The binder, a nanobody, covered a patch of helix, flanking loops and nearby strand on the long form of TssL, a type VI secretion system protein from an unclassified Pseudoalteromonas. All structures and shifts in binding described here were computed, not measured.

Target sequence: MVVKKSNDRIRISIKSESLFNQGNSQLLPSFQPILEKLALSLEGTKGRILITGHTDDTPISTDRYPSNWHLSLARATQVANSMAKSTNLSGRLWPEGKGAAEPIASNSDSASRSLNRRIEIDLLF

Starting nanobody: QVQLQESGGGLVQAGGSLRLSCAASGTTFSNVIMGWYRQAPGKQREWVAGIFNERRPKYADFVKGRFTISRDNAKNTVFLQMNSLKPEDTAVYYCNRHELGGGGRPSPWGKGTQVTVSS

Numbering runs sequentially along each chain, without an antibody scheme. The target's helical face presented W69, H70, L73, A74 and T77, preceded by a loop carrying R64, Y65, P66 and S67. The nanobody met this surface with all three CDRs and with framework residues Y37 and W47. It served as the first lead.

## Candidate 1: R56H/K58F/H98M

In CDR2, R56 formed a salt bridge with target E96, and K58 lay against target W69. In CDR3, H98 contacted target R64, P66 and H70 and hydrogen-bonded to the R64 backbone. The triple change was predicted to be strongly detrimental. No reliable binding mode emerged, and the loss could not be assigned to any one position.

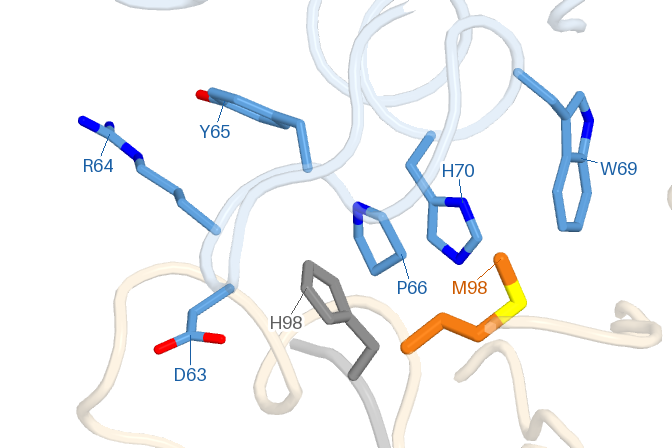
H98M overlaid on the lead's pose near target R64, P66 and H70, with the old side chain gray, the new one orange and target residues blue. Dashes in these pictures mark polar contacts in a single prediction; only those that persist from model to model count as bonds in the text.

## Candidate 2: I33H/K58R/G104H

I33 in CDR1 rested on the target helix at W69, H70 and L73, K58 met target W69, and G104 in CDR3 grazed target R64. The modelled interaction lost much of its strength against the current lead, and its geometry was uncertain. A polar ring may have suited I33's largely hydrophobic site poorly, though the other changes could have contributed.

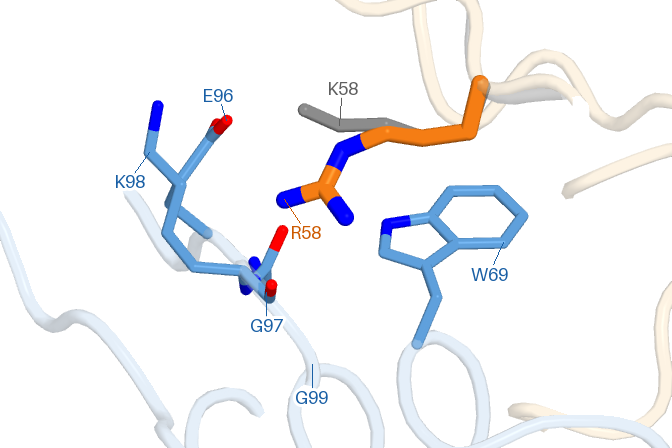
K58R overlaid on the lead's pose near target W69, E96 and G97.

## Candidate 3: L100F/G104S

L100 in CDR3 sat against target L73, A74 and T77, while G104 only brushed target R64. Predicted affinity was essentially unaltered, so neither change was kept. F100 retained target L73 and A74, lost T77 and made a backbone hydrogen bond to Q78. S104 settled against target R64, while binder H98 left that residue and bonded to the target's D63 backbone. The gains and losses seemed to cancel.

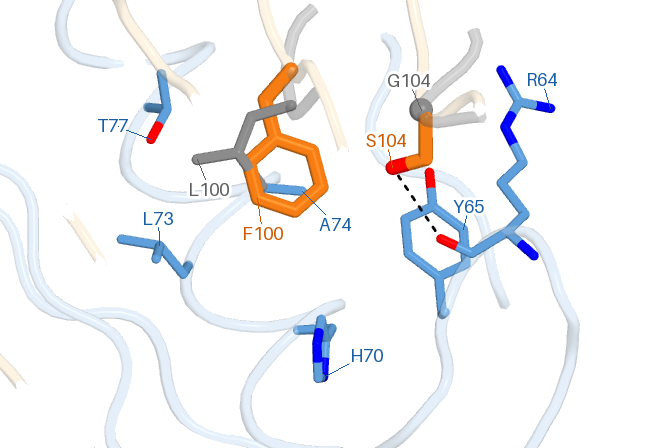
L100F/G104S with target R64, L73, A74 and T77.

## Candidate 4: I33T

This change acted alone on the isoleucine touching target W69, H70 and L73. Predicted binding strength was far lower than for the current lead, and the nanobody could not be placed with confidence. Threonine keeps the branched shape but is shorter and carries a hydroxyl, so the site probably needed isoleucine's nonpolar bulk.

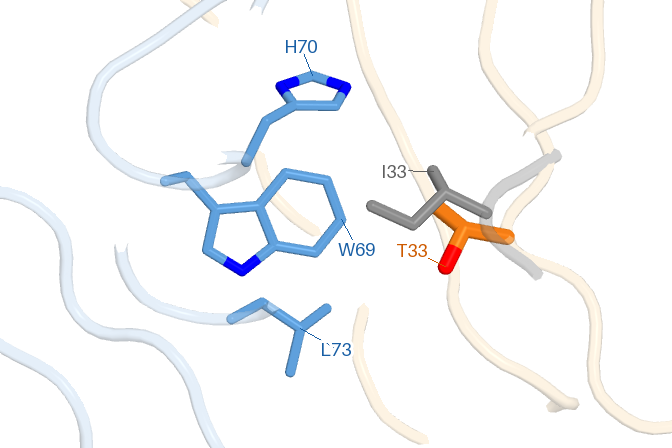
I33T overlaid on the lead's pose beside target W69, H70 and L73.

## Candidate 5: G50R/G103K

G50 in CDR2 lightly touched target W69, and the backbone of G103 in CDR3 hydrogen-bonded to target R64. The pair was computed to be highly detrimental, with no dependable docking. Long side chains may have crowded either site, and lysine would also have brought positive charge near the target's arginine.

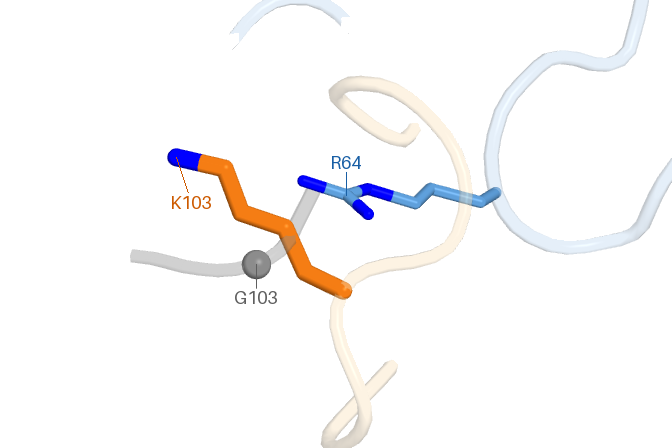
G103K overlaid on the lead's pose beside target R64.

## Candidate 6: I33S/R55D

I33 lay on target W69, H70 and L73, and R55 in CDR2 leaned on target W94. The predicted interaction weakened sharply and had no well-defined arrangement. Serine removes even more nonpolar surface than threonine, which could have been enough, so the effect of reversing the charge at 55 remained unknown.

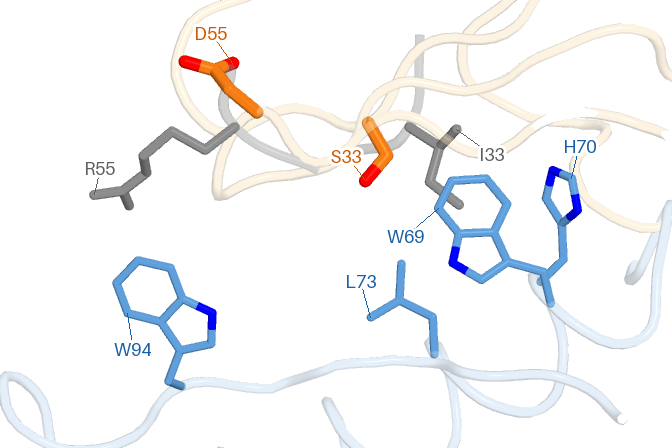
I33S/R55D overlaid on the lead's pose with target W69, H70, L73 and W94.

## Candidate 7: K58P

Proline replaced the lysine that lay along target W69. Predicted affinity was severely compromised, and no trustworthy complex resulted. Proline lacks a backbone NH and restricts the chain, so it may have distorted the end of CDR2. This did not show that lysine itself was required.

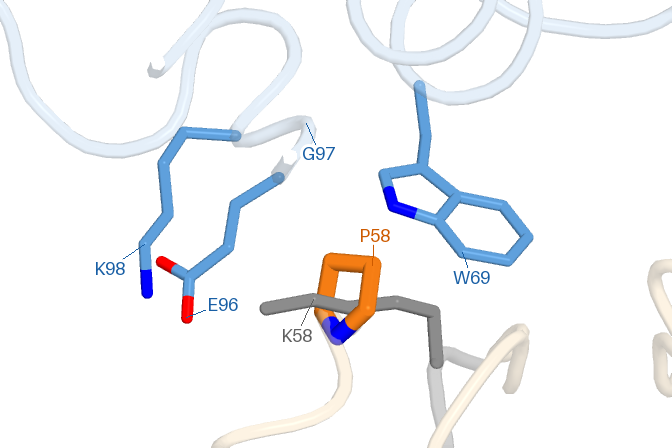
K58P near target W69, E96 and G97.

## Candidate 8: G50I/G103K

G50 skimmed target W69, and G103 bonded through its backbone to target R64. Binding looked far weaker than for the current lead in the prediction, with the placement unresolved. A hydrophobic residue at 50 thus fared like arginine, but both candidates carried G103K, so neither glycine had been tested separately.

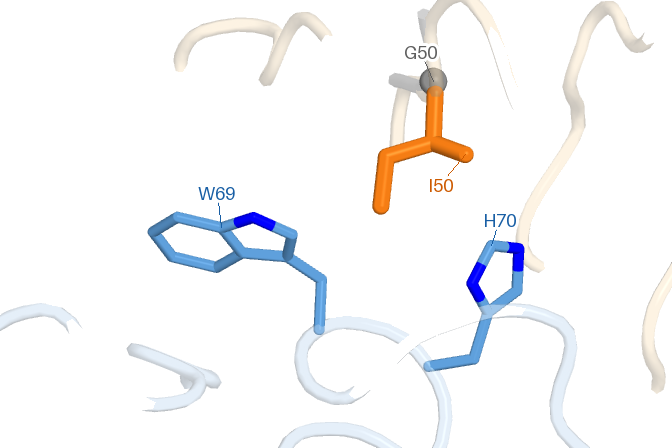
G50I beside target W69 and H70.

## Candidate 9: F52N

F52 in CDR2 spanned target L73 on the helix and P95 on the strand. Its replacement was predicted to be very detrimental and left no convincing pose. A small polar amide probably could not cover these nonpolar side chains as the ring had.

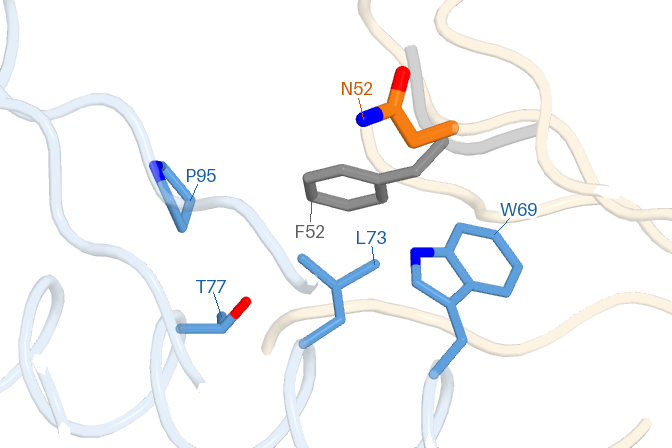
F52N overlaid on the lead's pose among target W69, L73, T77 and P95.

## Candidate 10: H98F

H98 touched target R64, P66 and H70, with a hydrogen bond to the R64 backbone. The modelled interaction gained strength, and this candidate became the current lead. F98 gave up the hydrogen bond but kept those neighbours and added target Y65, while binder F52 slipped off target P95. A larger, less polar ring apparently suited this pocket of proline and aromatic residues, and it costs less to strip of water.

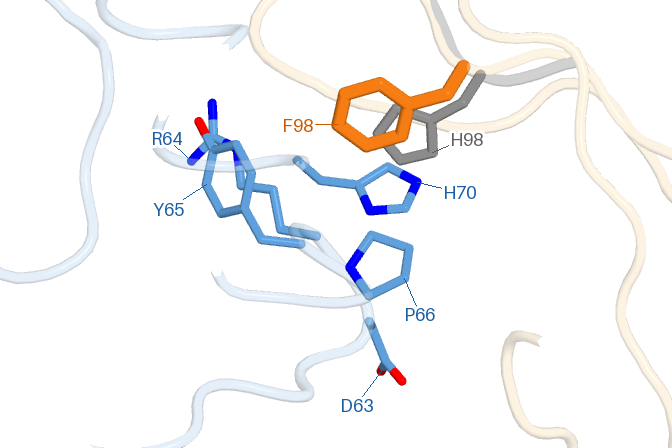
H98F among target R64, Y65, P66 and H70.

## Candidate 11: R105I

R105 in CDR3 had no persistent contact with the target. With isoleucine there, predicted affinity stayed about the same, and the change was dropped. I105 only grazed target D63 and P66, probably too little to matter.

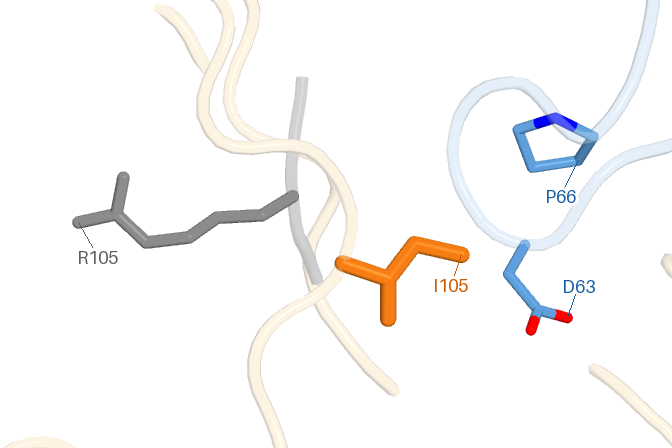
R105I near target D63 and P66.

## Candidate 12: R56S/K58N/G101T

In the current lead, R56 no longer held a steady target contact. K58 still lay on target W69, and G101 in CDR3 brushed target Q78. Predicted binding strength came out higher, and all three changes were carried forward. N58 kept target W69, S56 touched it lightly, and T101 skimmed target T77, Q78 and N81. Binder R55 left target W94. These modest contacts did not clearly explain the gain or single out a change, but neither basic residue was indispensable.

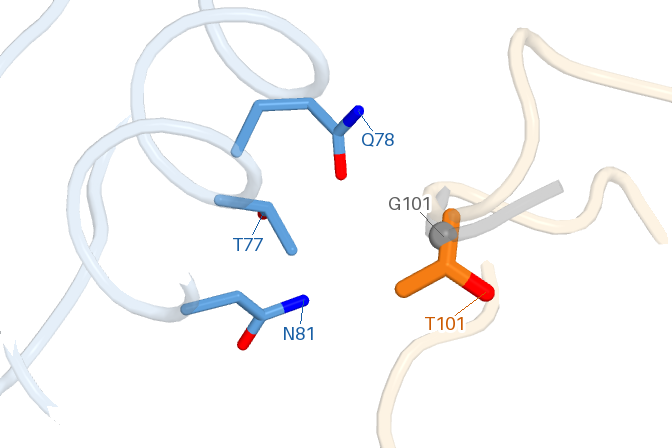
G101T beside target T77, Q78 and N81.

## Candidate 13: I33T

This change returned on the updated lead, where I33 still met target W69, H70 and L73. It was again predicted to be strongly detrimental. This time a pose was available: T33 kept target W69 and L73 but lost H70. Binder Y37 gained a hydrogen bond to target H70 and binder R55 regained target W94, yet neither appeared to compensate for the thinner hydrophobic packing.

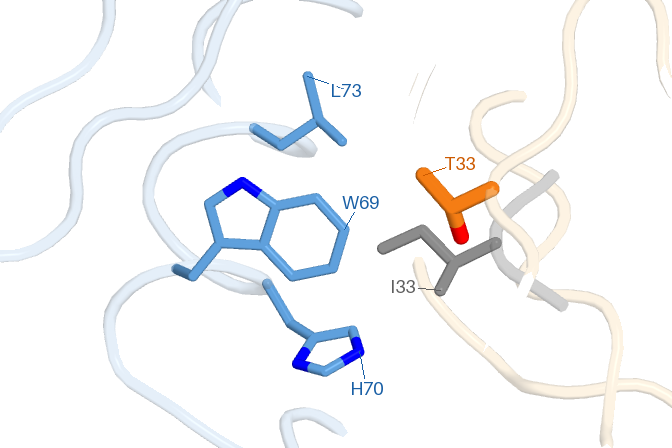
I33T with target W69, H70 and L73.

## Candidate 14: F98A/G103D

F98 nestled among target R64, Y65, P66 and H70, and the G103 backbone bonded to target R64. The computed interaction became much weaker, with no credible placement. Alanine would have emptied the ring's pocket, and aspartate may have restricted the loop despite a charge complementary to arginine. Either could have caused the loss.

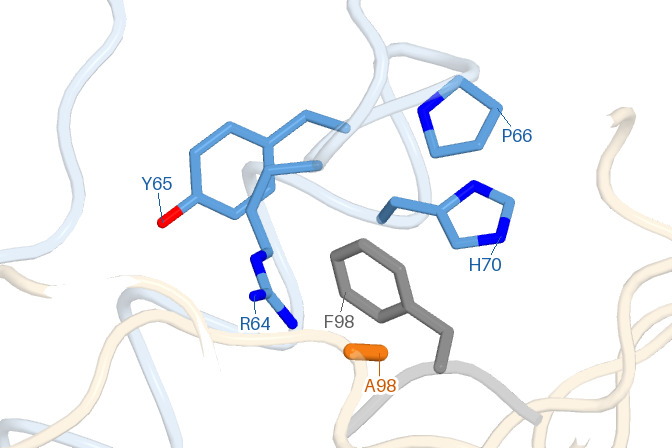
F98A beside target R64, Y65, P66 and H70.

## Candidate 15: G102P

G102 in CDR3 made only glancing contact with target Q78. Predicted affinity was effectively unchanged, and the lead stood. P102 rested against target Q26 and Q78, and the backbone of binder L100 gained a hydrogen bond to target Q78. The loop seemed to tolerate proline here, but the added contacts brought no evident benefit.

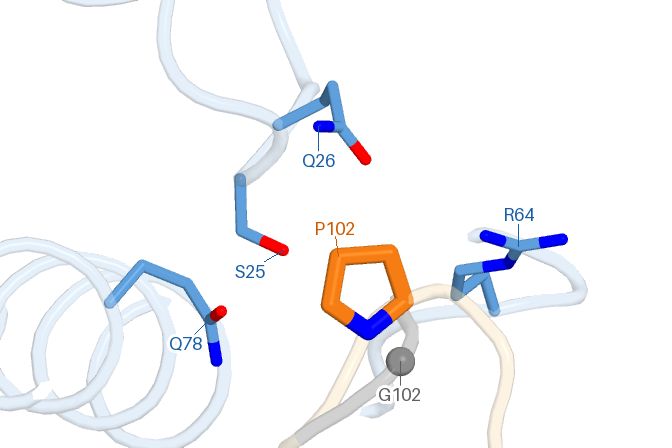
G102P near target S25, Q26, R64 and Q78.

## Candidate 16: P57I/P106L

Neither P57 in CDR2 nor P106 in CDR3 touched the target consistently. Binding was predicted to be stronger than for the current lead, and both changes were kept. I57 just reached target W69, and L106 still had no steady contact. Elsewhere, the backbones of binder G102 and G104 gained hydrogen bonds to target R64, and that of G103 to target S25, while binder F98 lost contact with target R64. Removing the prolines may have let CDR3 settle differently, although their contributions were not separated.

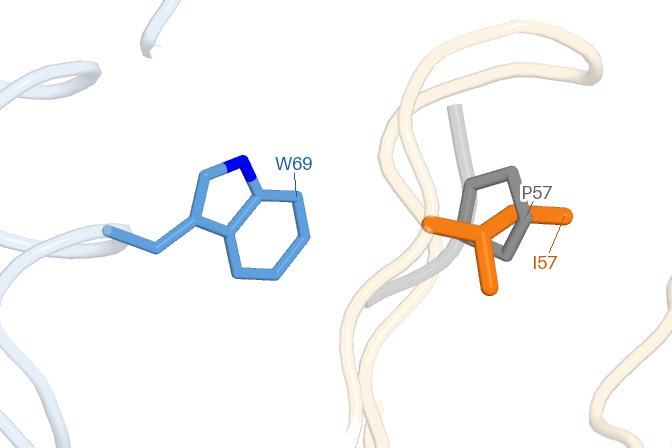
P57I beside target W69.

## Candidate 17: L100Q

L100 covered target L73, A74 and T77. Glutamine was predicted to be markedly detrimental. Q100 kept target A74 and T77, even hydrogen-bonding to T77, but lost L73. Binder F98 regained target R64 and T101 pressed against target T77, while backbone bonds from G102 to target R64 and from G103 to target S25 and Y65 disappeared. Since phenylalanine had been tolerated in candidate 3, this position probably needed a hydrophobe to reach target L73 and steady the loop.

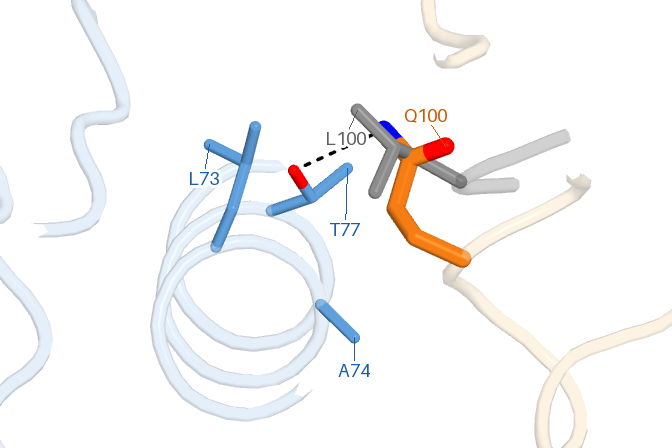
L100Q with target L73, A74 and T77.

## Candidate 18: I33G/F98R/G103R

I33 lay on target W69, H70 and L73, F98 met target Y65, P66 and H70, and the G103 backbone bonded to target S25 and Y65. The predicted interaction fell far below the current lead, with no reliable pose. The changes removed hydrophobic anchors and added positive charge near target R64, and any of them might have been responsible.

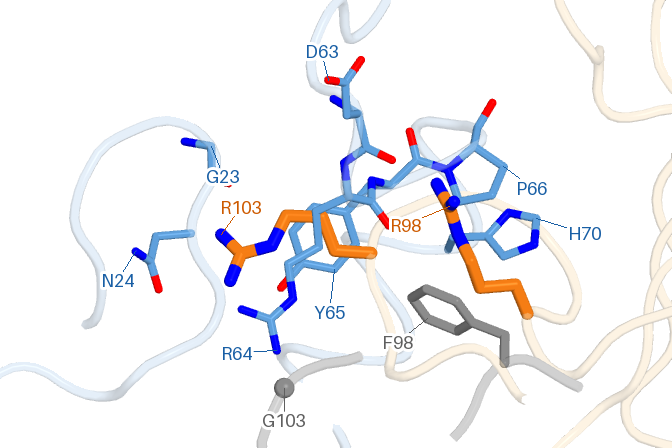
F98R/G103R overlaid on the lead's pose near target R64, Y65, P66 and H70.

## What this target wants

The best design was candidate 16, which carried R56S/P57I/K58N/H98F/G101T/P106L. It had a confidently modelled interface and was predicted to bind far better than the starting nanobody.

Final sequence: QVQLQESGGGLVQAGGSLRLSCAASGTTFSNVIMGWYRQAPGKQREWVAGIFNERSINYADFVKGRFTISRDNAKNTVFLQMNSLKPEDTAVYYCNRFELTGGGRLSPWGKGTQVTVSS

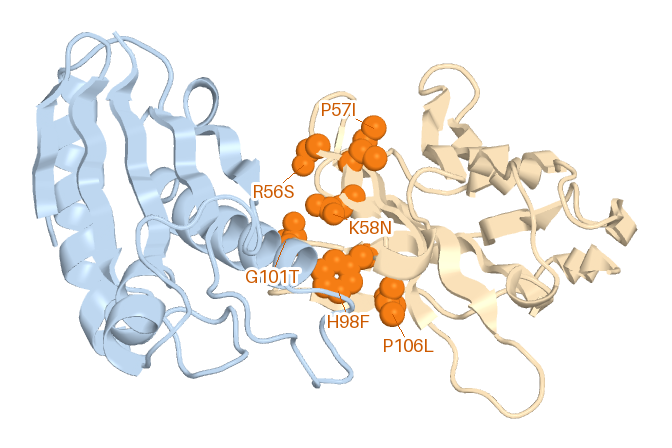
The final complex, with the target pale blue, the binder pale orange and side chains that differ from the start as orange spheres.

The predictions favored hydrophobic coverage of the target helix: binder I33 on W69, H70 and L73, F52 on W69 and L73, and leucine at 100, with phenylalanine tolerated, on the patch around L73 and A74. Over target Y65, P66 and H70, phenylalanine was preferred to histidine at binder position 98, the only gain traced to a single change. Framework Y37 and W47, never varied, covered target P66, with W47 also reaching S67, W69 and H70.

At the rim, the favored design used the backbone of binder G102 to G104 to hydrogen-bond with target S25, R64, Y65 and Q78. Asparagine sufficed at binder position 58, and the starting salt bridge to target E96 was dispensable.

The predictions argued against smaller or polar residues at binder positions 33 and 52, a polar residue at 100, and proline at 58. Replacing G50 or G103 also looked risky, though both were changed only in combinations. Extra hydrogen bonds did not make up for lost hydrophobic contact in these models.